User: A tryptophan sits in a helix at the binding site of this target, a bacterial flavin reductase family protein. What else surrounds it, and how does the starting nanobody meet that surface?

Target sequence: MKDKDMTGDHHFDQAQLREAFGLFPSGVAAIAAQHDHAPHVIVASSFSVGVSLQPPLAAFFVQKHSSTWRFLQHAERLGVSILSYEHAQICRQLAGQDKNQRFEGVDYHVTATGAIQLAKAPIWFECSIYDVHPAGDHLSVQLLIQKLNIQKDTTPLVYHQSRFFPLDATTTALSA

Starting nanobody sequence: EVQLVESGGGLVQAGGSLRLSCVASGIFSLGYKMAWYRQPPGNERDWVATIKRDETNYADSVKGRFTVSRDNAKNTLYLQMNSLEPEDTATYYCWDQVYEIWGQGTLVTVSS

Co-folded model of the target and the binder:
Amino acid sequence: MKDKDMTGDHHFDQAQLREAFGLFPSGVAAIAAQHDHAPHVIVASSFSVGVSLQPPLAAFFVQKHSSTWRFLQHAERLGVSILSYEHAQICRQLAGQDKNQRFEGVDYHVTATGAIQLAKAPIWFECSIYDVHPAGDHLSVQLLIQKLNIQKDTTPLVYHQSRFFPLDATTTALSA
Amino acid sequence: EVQLVESGGGLVQAGGSLRLSCVASGIFSLGYKMAWYRQPPGNERDWVATIKRDETNYADSVKGRFTVSRDNAKNTLYLQMNSLEPEDTATYYCWDQVYEIWGQGTLVTVSS
């Protein structure tokens, strides 16, 4: 029943593709919850807001075989902490390969539903999973926002070309 | 190497009960959306029930008799089948709707 298939292929060099993707600047989110008394986190630059206003949806993409998603997909609630520049150092730690070290020394709170909020996150959403769909070698995960918290006067974290930058506060903003 | 493996099928008299299990193996965990399908002899595969976290839905032909459930700690999906009828005779398949993976099937035969 499982297929065979020798179709013509079309591909890009993956290094070239990653380079092109890295030129698109993004914010950074930590999607986290507690499972069996242990915290779990995925750090995503693919997080998107404004997927829908009614219902209030956000989204992100995770690799199909993510071992962390194995635990997070069953959480009652997921905490999404949008990172500030002050989180840049712990961002690398949270995304690290050693899962046991990810939360070492990290200041966070666990809600009654098991969602995790990183301290001093400029924006935090407490979400439930709205829907999940395959997207090539990833999953598209839509999140229903159940609660939110905003902390003003923070400098957003920007991810660009595999590096972290603050949003430059000395540049005059243009009206949209 | 991700597999879904069904078990619990067999021969049962009409009015009887069976519980089917579907276990995910390897590093695979049961997905967010799981379903049961069945294929009666000589027919196409028909939807039976879906579970999406705690939300369940059933085909009209099985409502009130079948219950789908999951145990995430055991990585197992269940189908409790009560008040079985000869028309329930089929090979039953577990389906992970998110990862698009079928199990191998388990045969249920309901005698009159």

Reply: The structures and binding outcomes discussed here are computed, not measured. Numbers simply count along each chain, not by an antibody scheme. The tryptophan is W69 of the target. Near it in the site are polar Q73 and H74, acidic D131, basic K64, and the nonpolar V132, P134 and L139. In the starting model, the binder's Y32 packs on I129 and V132, its K33 forms a salt bridge with D131, and its V98, Y99 and E100 cover V132, L139, K64 and P134.

User: Take R53→K plus V98→A. What do the old side chains do, and does the pair help?

Reply: Binder R53, in CDR2, hydrogen-bonds to the backbone of target A75, while V98, in CDR3, packs on V132 and L139. The pair is favored by the calculation, so both swaps carry forward. K53 now only grazes E76 and S128, and A98 keeps V132 but loses L139. The backbones of L30 and Y32 gain hydrogen bonds to Q73. A smaller residue at 98 may let the loops settle differently, but the contacts don't show which swap matters.

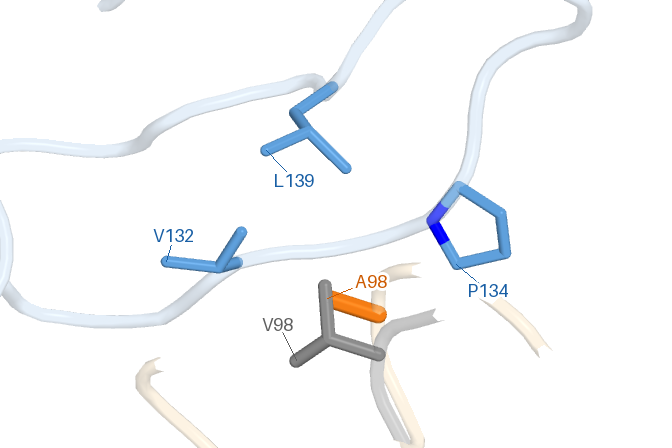
Close-up of V98→A, with the old side chain in gray, the new one in orange and target residues V132, P134 and L139 in blue. Dashes in these pictures mark polar contacts in a single prediction; the text counts only contacts that most of the models share.

User: With A98 in the parent, what about S29→T plus A98→K?

Reply: S29, in CDR1, packs on target R70, and A98 rests on V132. This design ranks far worse, and the parent stays. The model finds no placement it trusts, so there are no new contacts to read. A long, charged lysine is probably a poor match for nonpolar V132, though S29→T changes at the same time.

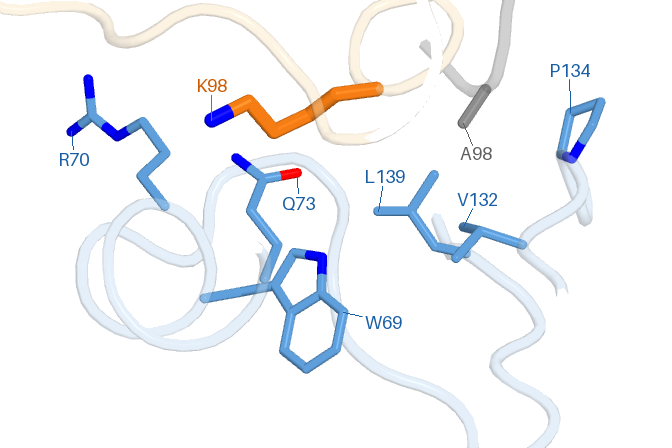
Close-up of A98→K laid onto the earlier design's pose, with target residues W69, R70, Q73, V132, P134 and L139.

User: And L30→R plus K33→S, both in CDR1?

Reply: L30 uses its backbone to hydrogen-bond with Q73 and H74. K33 pairs its positive charge with D131 and also hydrogen-bonds to the backbone of V132. The two swaps together are predicted to weaken binding by a large margin, so neither is kept. Again no reliable pose emerges. Serine has no charge to offer D131, which is a plausible part of the loss, but L30→R could share the blame.

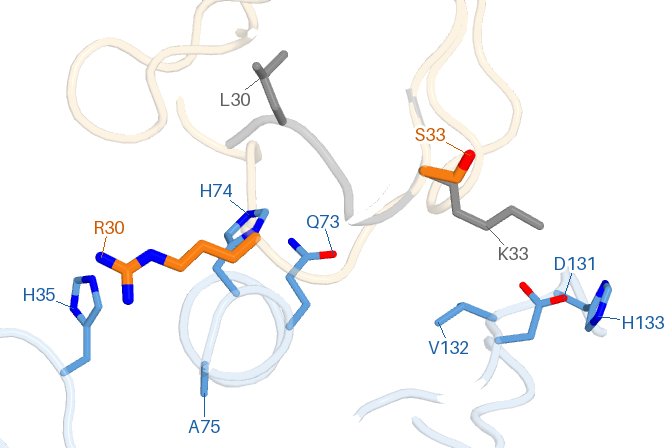
Close-up of L30→R and K33→S laid onto the earlier design's pose, with target residues H35, Q73, H74, A75, D131, V132 and H133.

User: Two tyrosines touch the target. What does the calculation make of Y32→H plus Y99→F?

Reply: Y32 packs on I129 and V132, and its backbone hydrogen-bonds to Q73. Y99 packs on K64 and L139 while its side chain hydrogen-bonds to the backbone of K64. The altered design is expected to be a much weaker binder, and the parent is unchanged. Its pose can't be trusted either. Phenylalanine lacks the hydroxyl that tyrosine can use for hydrogen bonding, and histidine is smaller and more polar; either could hurt.

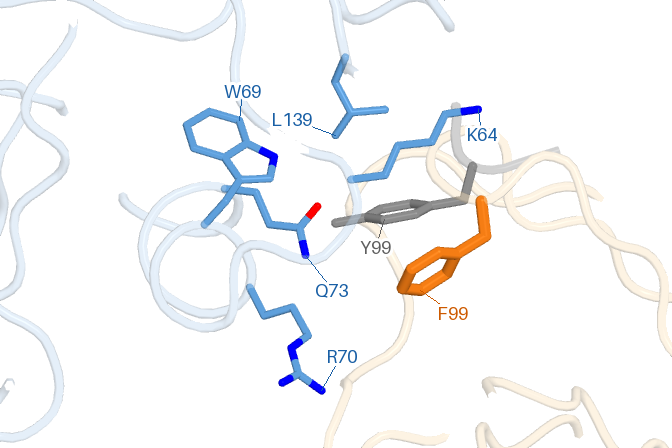
Close-up of Y99→F laid onto the earlier design's pose, with target residues K64, W69, R70, Q73 and L139.

User: Next, S29→N plus E100→P?

Reply: S29 lies against R70, while E100, in CDR3, forms a salt bridge with K64 and packs on P134. The pair is strongly disfavored by the calculation and is dropped. The predicted complex is too uncertain to show what the new residues touch. Proline can't replace glutamate's negative charge opposite K64, a likely cost, although S29→N isn't tested separately.

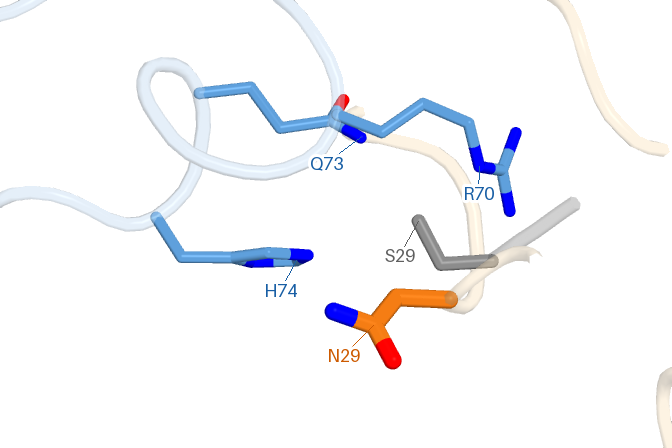
Close-up of S29→N, with target residues R70, Q73 and H74.

User: The parent still has only R53→K and V98→A. What if F28→N and K52→H are added?

Reply: F28, in CDR1, packs on R70; K52, in CDR2, makes only slight contact with Y130 and D131. This design ranks better and becomes the parent. N28 hydrogen-bonds to H74 and packs on it, and H52 hydrogen-bonds to D131. The whole pose shifts: Y32 now hydrogen-bonds to W69, and the backbones of G26 and G31 bond to Q73 and V132, while backbone bonds from I27, L30 and Y32 disappear. Polar side chains facing polar H74 and D131 may explain the gain.

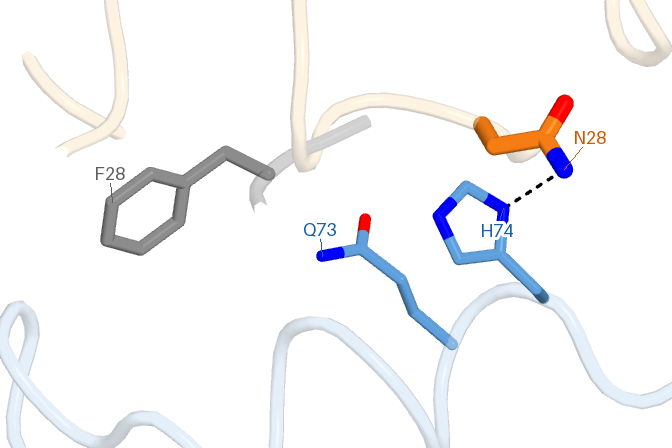
Close-up of F28→N, with the old binder laid onto the new pose and target residues Q73 and H74.

User: On that new parent, G31→L plus M34→V?

Reply: G31 makes a backbone-to-backbone hydrogen bond with V132, and M34 has no steady contact with the target. The combination is predicted to strengthen binding, and both swaps are kept. L31 packs on Q73 and H74; V34 still touches nothing steadily. I27 now packs on H65 and K53 on D131, though G26 loses its bond to Q73, and N28 and Y32 lose some packing. Leucine offers a nonpolar surface that glycine lacks, which probably helps.

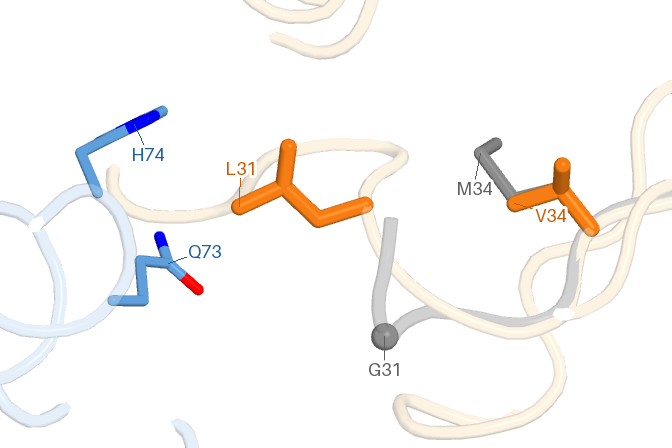
Close-up of G31→L and M34→V, with the old binder laid onto the new pose and target residues Q73 and H74.

User: What happens with phenylalanine at both neighbors, L31→F plus Y32→F?

Reply: L31 covers Q73 and H74, and Y32 hydrogen-bonds to W69 and Q73 while packing on V132. The double swap ranks worse, so the parent holds. F31 finds no steady contact. F32 packs on I129 and V132 but makes neither hydrogen bond, as expected without a hydroxyl. K53 gains a bond to the backbone of Y130, and I27 loses H65. Losing polar contacts at 32 and packing at 31 may both contribute.

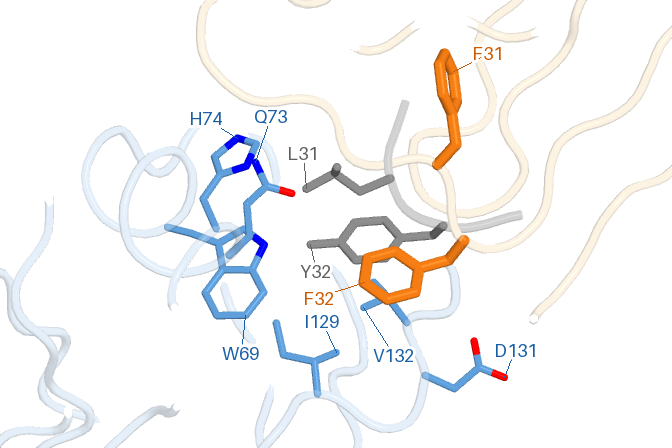
Close-up of Y32→F and L31→F, with target residues W69, Q73, H74, I129, D131 and V132.

User: D131 is acidic. How does H52→K fare alongside A98→V?

Reply: H52 hydrogen-bonds to D131 and packs on it, and A98 packs on V132. Together the swaps are expected to give a far weaker binder, and they aren't adopted. Yet K52 does form a salt bridge with D131, K33 forms another, and V98 reaches both V132 and L139. Meanwhile L31 comes off Q73 and H74, and Y32 loses W69. The added charge pairing apparently doesn't repay those losses.

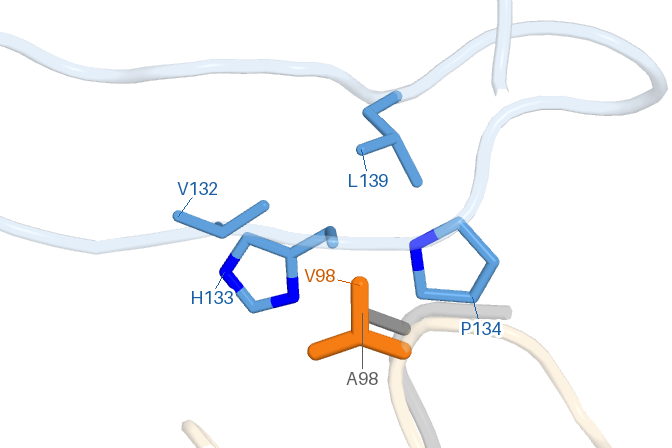
Close-up of A98→V, with target residues V132, H133, P134 and L139.

User: And H52→K with a different partner, Q97→E?

Reply: H52 has the same role as before, and Q97, in CDR3, packs on P134. The calculation disfavors this pair heavily too, leaving the parent in place. K52 and K33 again form salt bridges with D131, but E97 hardly meets P134. Y32 shifts to D131 and the backbone of Y130, giving up W69 and Q73, and K53 no longer packs on D131. H52→K is common to both poor designs, which makes it suspect, but neither design isolates it.

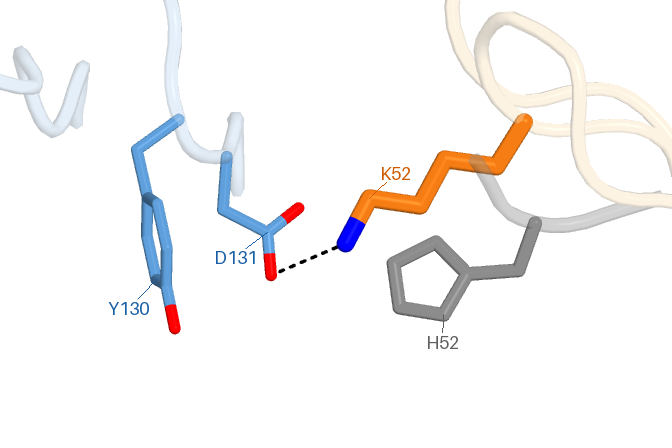
Close-up of H52→K, with target residues Y130 and D131.

User: Back to CDR1: I27→N plus N28→G?

Reply: I27 packs on H65, while N28 now has only a faint contact with Q73. The pair is predicted to strengthen binding, and the parent takes on both. N27's side chain hydrogen-bonds to the backbone of H65, and its own backbone bonds to Q73. G28 touches Q73 as lightly as N28 did, and framework residue N75 gains a hydrogen bond to H74. A polar side chain at 27 seems well suited to the exposed polar groups of a loop backbone.

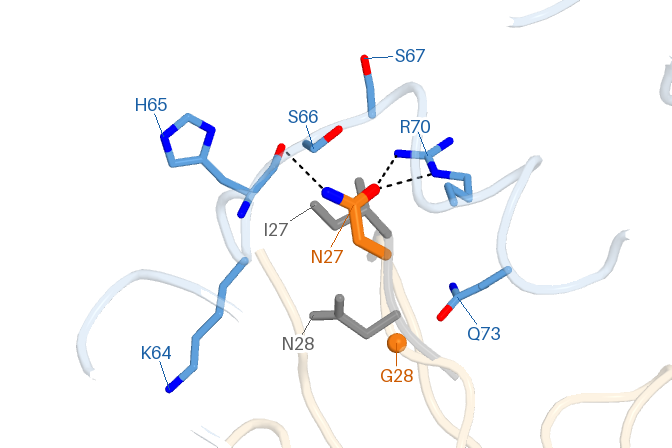
Close-up of I27→N and N28→G, with target residues K64, H65, S66, S67, R70 and Q73.

User: Now G26→Q plus A98→S?

Reply: G26 only brushes R70, and A98 packs on V132. This design ranks far worse and is set aside. Q26 adds nothing clear. S98 still packs on V132 and hydrogen-bonds to its backbone, and Y32 packs on I129. But N27 loses the H65 backbone, S29 loses its hydrogen bond to Q73, and Y32 loses W69. One local bond seems a poor trade for three elsewhere.

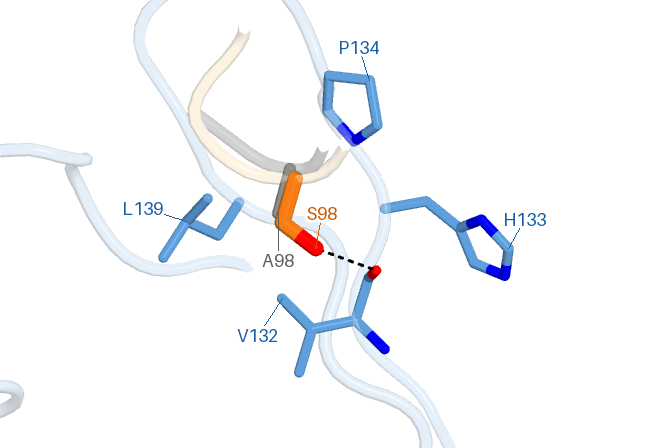
Close-up of A98→S, with target residues V132, H133, P134 and L139.

User: What about Y32→K plus A98→P?

Reply: In the parent, Y32 hydrogen-bonds to W69 and Q73 and packs on V132, the residue A98 also covers. Binding is predicted to weaken greatly, and the parent stands. K32 and P98 both still pack on V132, but the bonds to W69 and Q73 are gone. So are those from N27 to H65 and N75 to H74, along with L31's packing on H74. Lysine lacks tyrosine's aromatic ring and hydroxyl, a likely handicap.

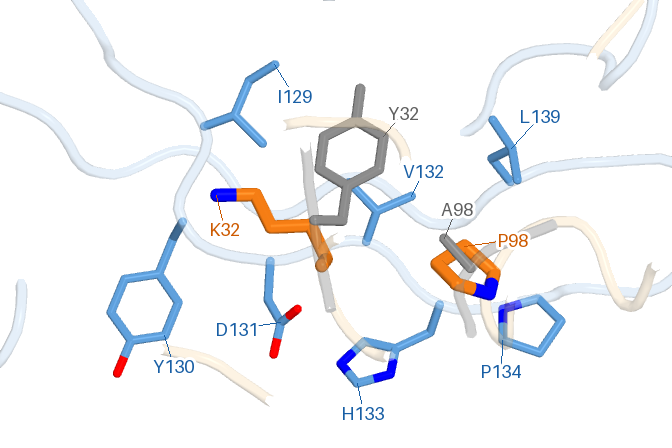
Close-up of A98→P and Y32→K, with target residues I129, Y130, D131, V132, H133, P134 and L139.

User: And N27→L plus K53→M?

Reply: N27 holds the H65 backbone and Q73. K53 forms a salt bridge with D131, packs on it, and hydrogen-bonds to the backbone of Y130. The result is a much worse rank, and neither swap is kept. L27 packs on H65, S67 and R70, and M53 still packs on D131, but N75 loses H74. These nonpolar side chains probably can't make up for the lost polar contacts, and methionine brings no charge to D131.

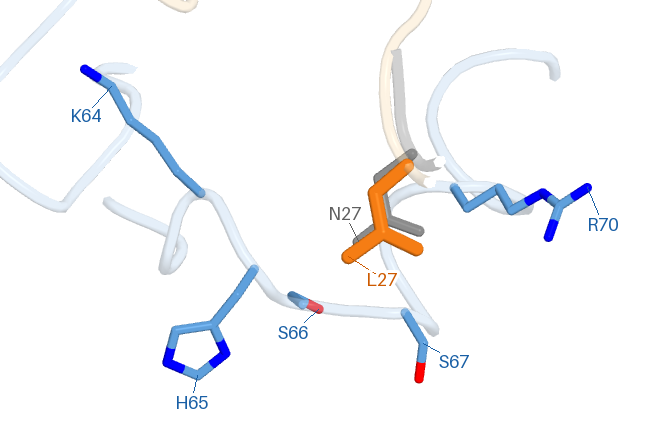
Close-up of N27→L, with target residues K64, H65, S66, S67 and R70.

User: Y32→S plus A98→M?

Reply: Y32 has the same bonds to W69 and Q73, and A98 the same packing on V132. The design is expected to be a far weaker binder, so the parent remains. S32 hydrogen-bonds to the backbone of V132, and M98 spans V132 and L139. N27 packs on R70 but lets go of the H65 backbone, L31 leaves H74, and N75 loses its bond there. Serine is probably too small to replace tyrosine's reach.

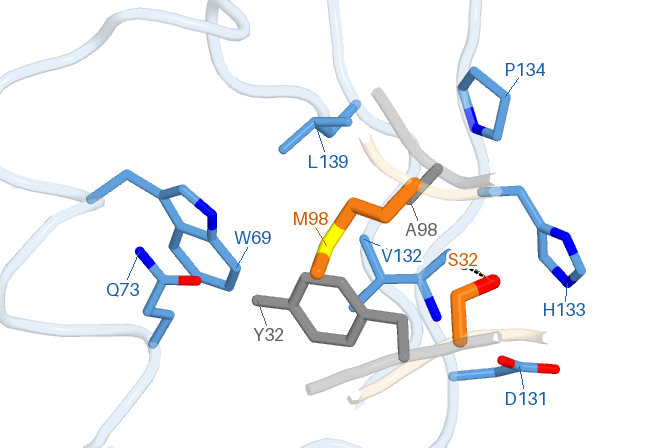
Close-up of A98→M and Y32→S, with target residues W69, Q73, D131, V132, H133, P134 and L139.

User: Which design ends up best, and what does this target want from a binder?

Reply: The best is the parent formed when I27→N and N28→G join the earlier gains. Relative to the start it carries I27→N, F28→G, G31→L, M34→V, K52→H, R53→K and V98→A. It ranks far better than the start, with a confidently predicted interface.

Final nanobody sequence: EVQLVESGGGLVQAGGSLRLSCVASGNGSLLYKVAWYRQPPGNERDWVATIHKDETNYADSVKGRFTVSRDNAKNTLYLQMNSLEPEDTATYYCWDQAYEIWGQGTLVTVSS

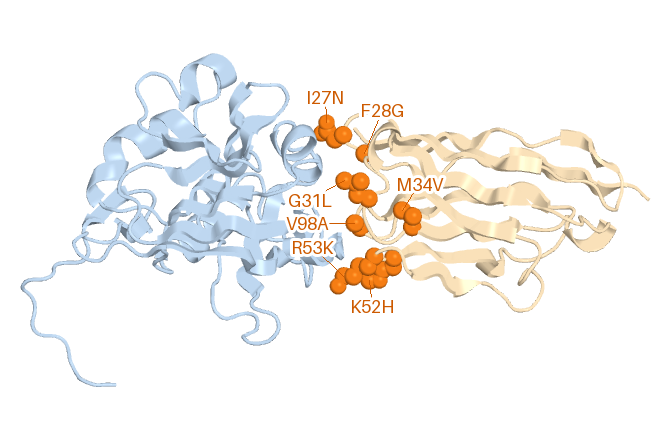
The whole final complex, with the target in pale blue, the binder in pale orange and the side chains that differ from the start as orange spheres.

The predictions favor a largely polar CDR1 contact surface with one nonpolar residue, L31, covering Q73 and H74. N27 suits the H65 backbone, and Y32 combines hydrogen bonds to W69 and Q73 with packing on V132. Every replacement tried at Y32 ranks worse, always with a partner swap, so keeping tyrosine is the cautious choice. S29 also looks worth keeping, with the same doubt.

Around D131, they favor H52 for hydrogen bonding and K53 for charge. More positive charge isn't automatically better: H52→K gains a salt bridge in two designs that rank far worse. In CDR3, a small, nonpolar A98 suits V132; larger, charged or more polar choices all fare badly, though never alone. Y99 and E100 serve K64, L139 and P134, and the designs that lose tyrosine's hydroxyl or glutamate's charge there do poorly.

What to avoid, then, is judging a swap by its own new contact. Several poor designs gain one locally while losing the network around W69, Q73, H74 and H65. Since the swaps came in pairs, these remain leanings, and whether any design really binds is unknown.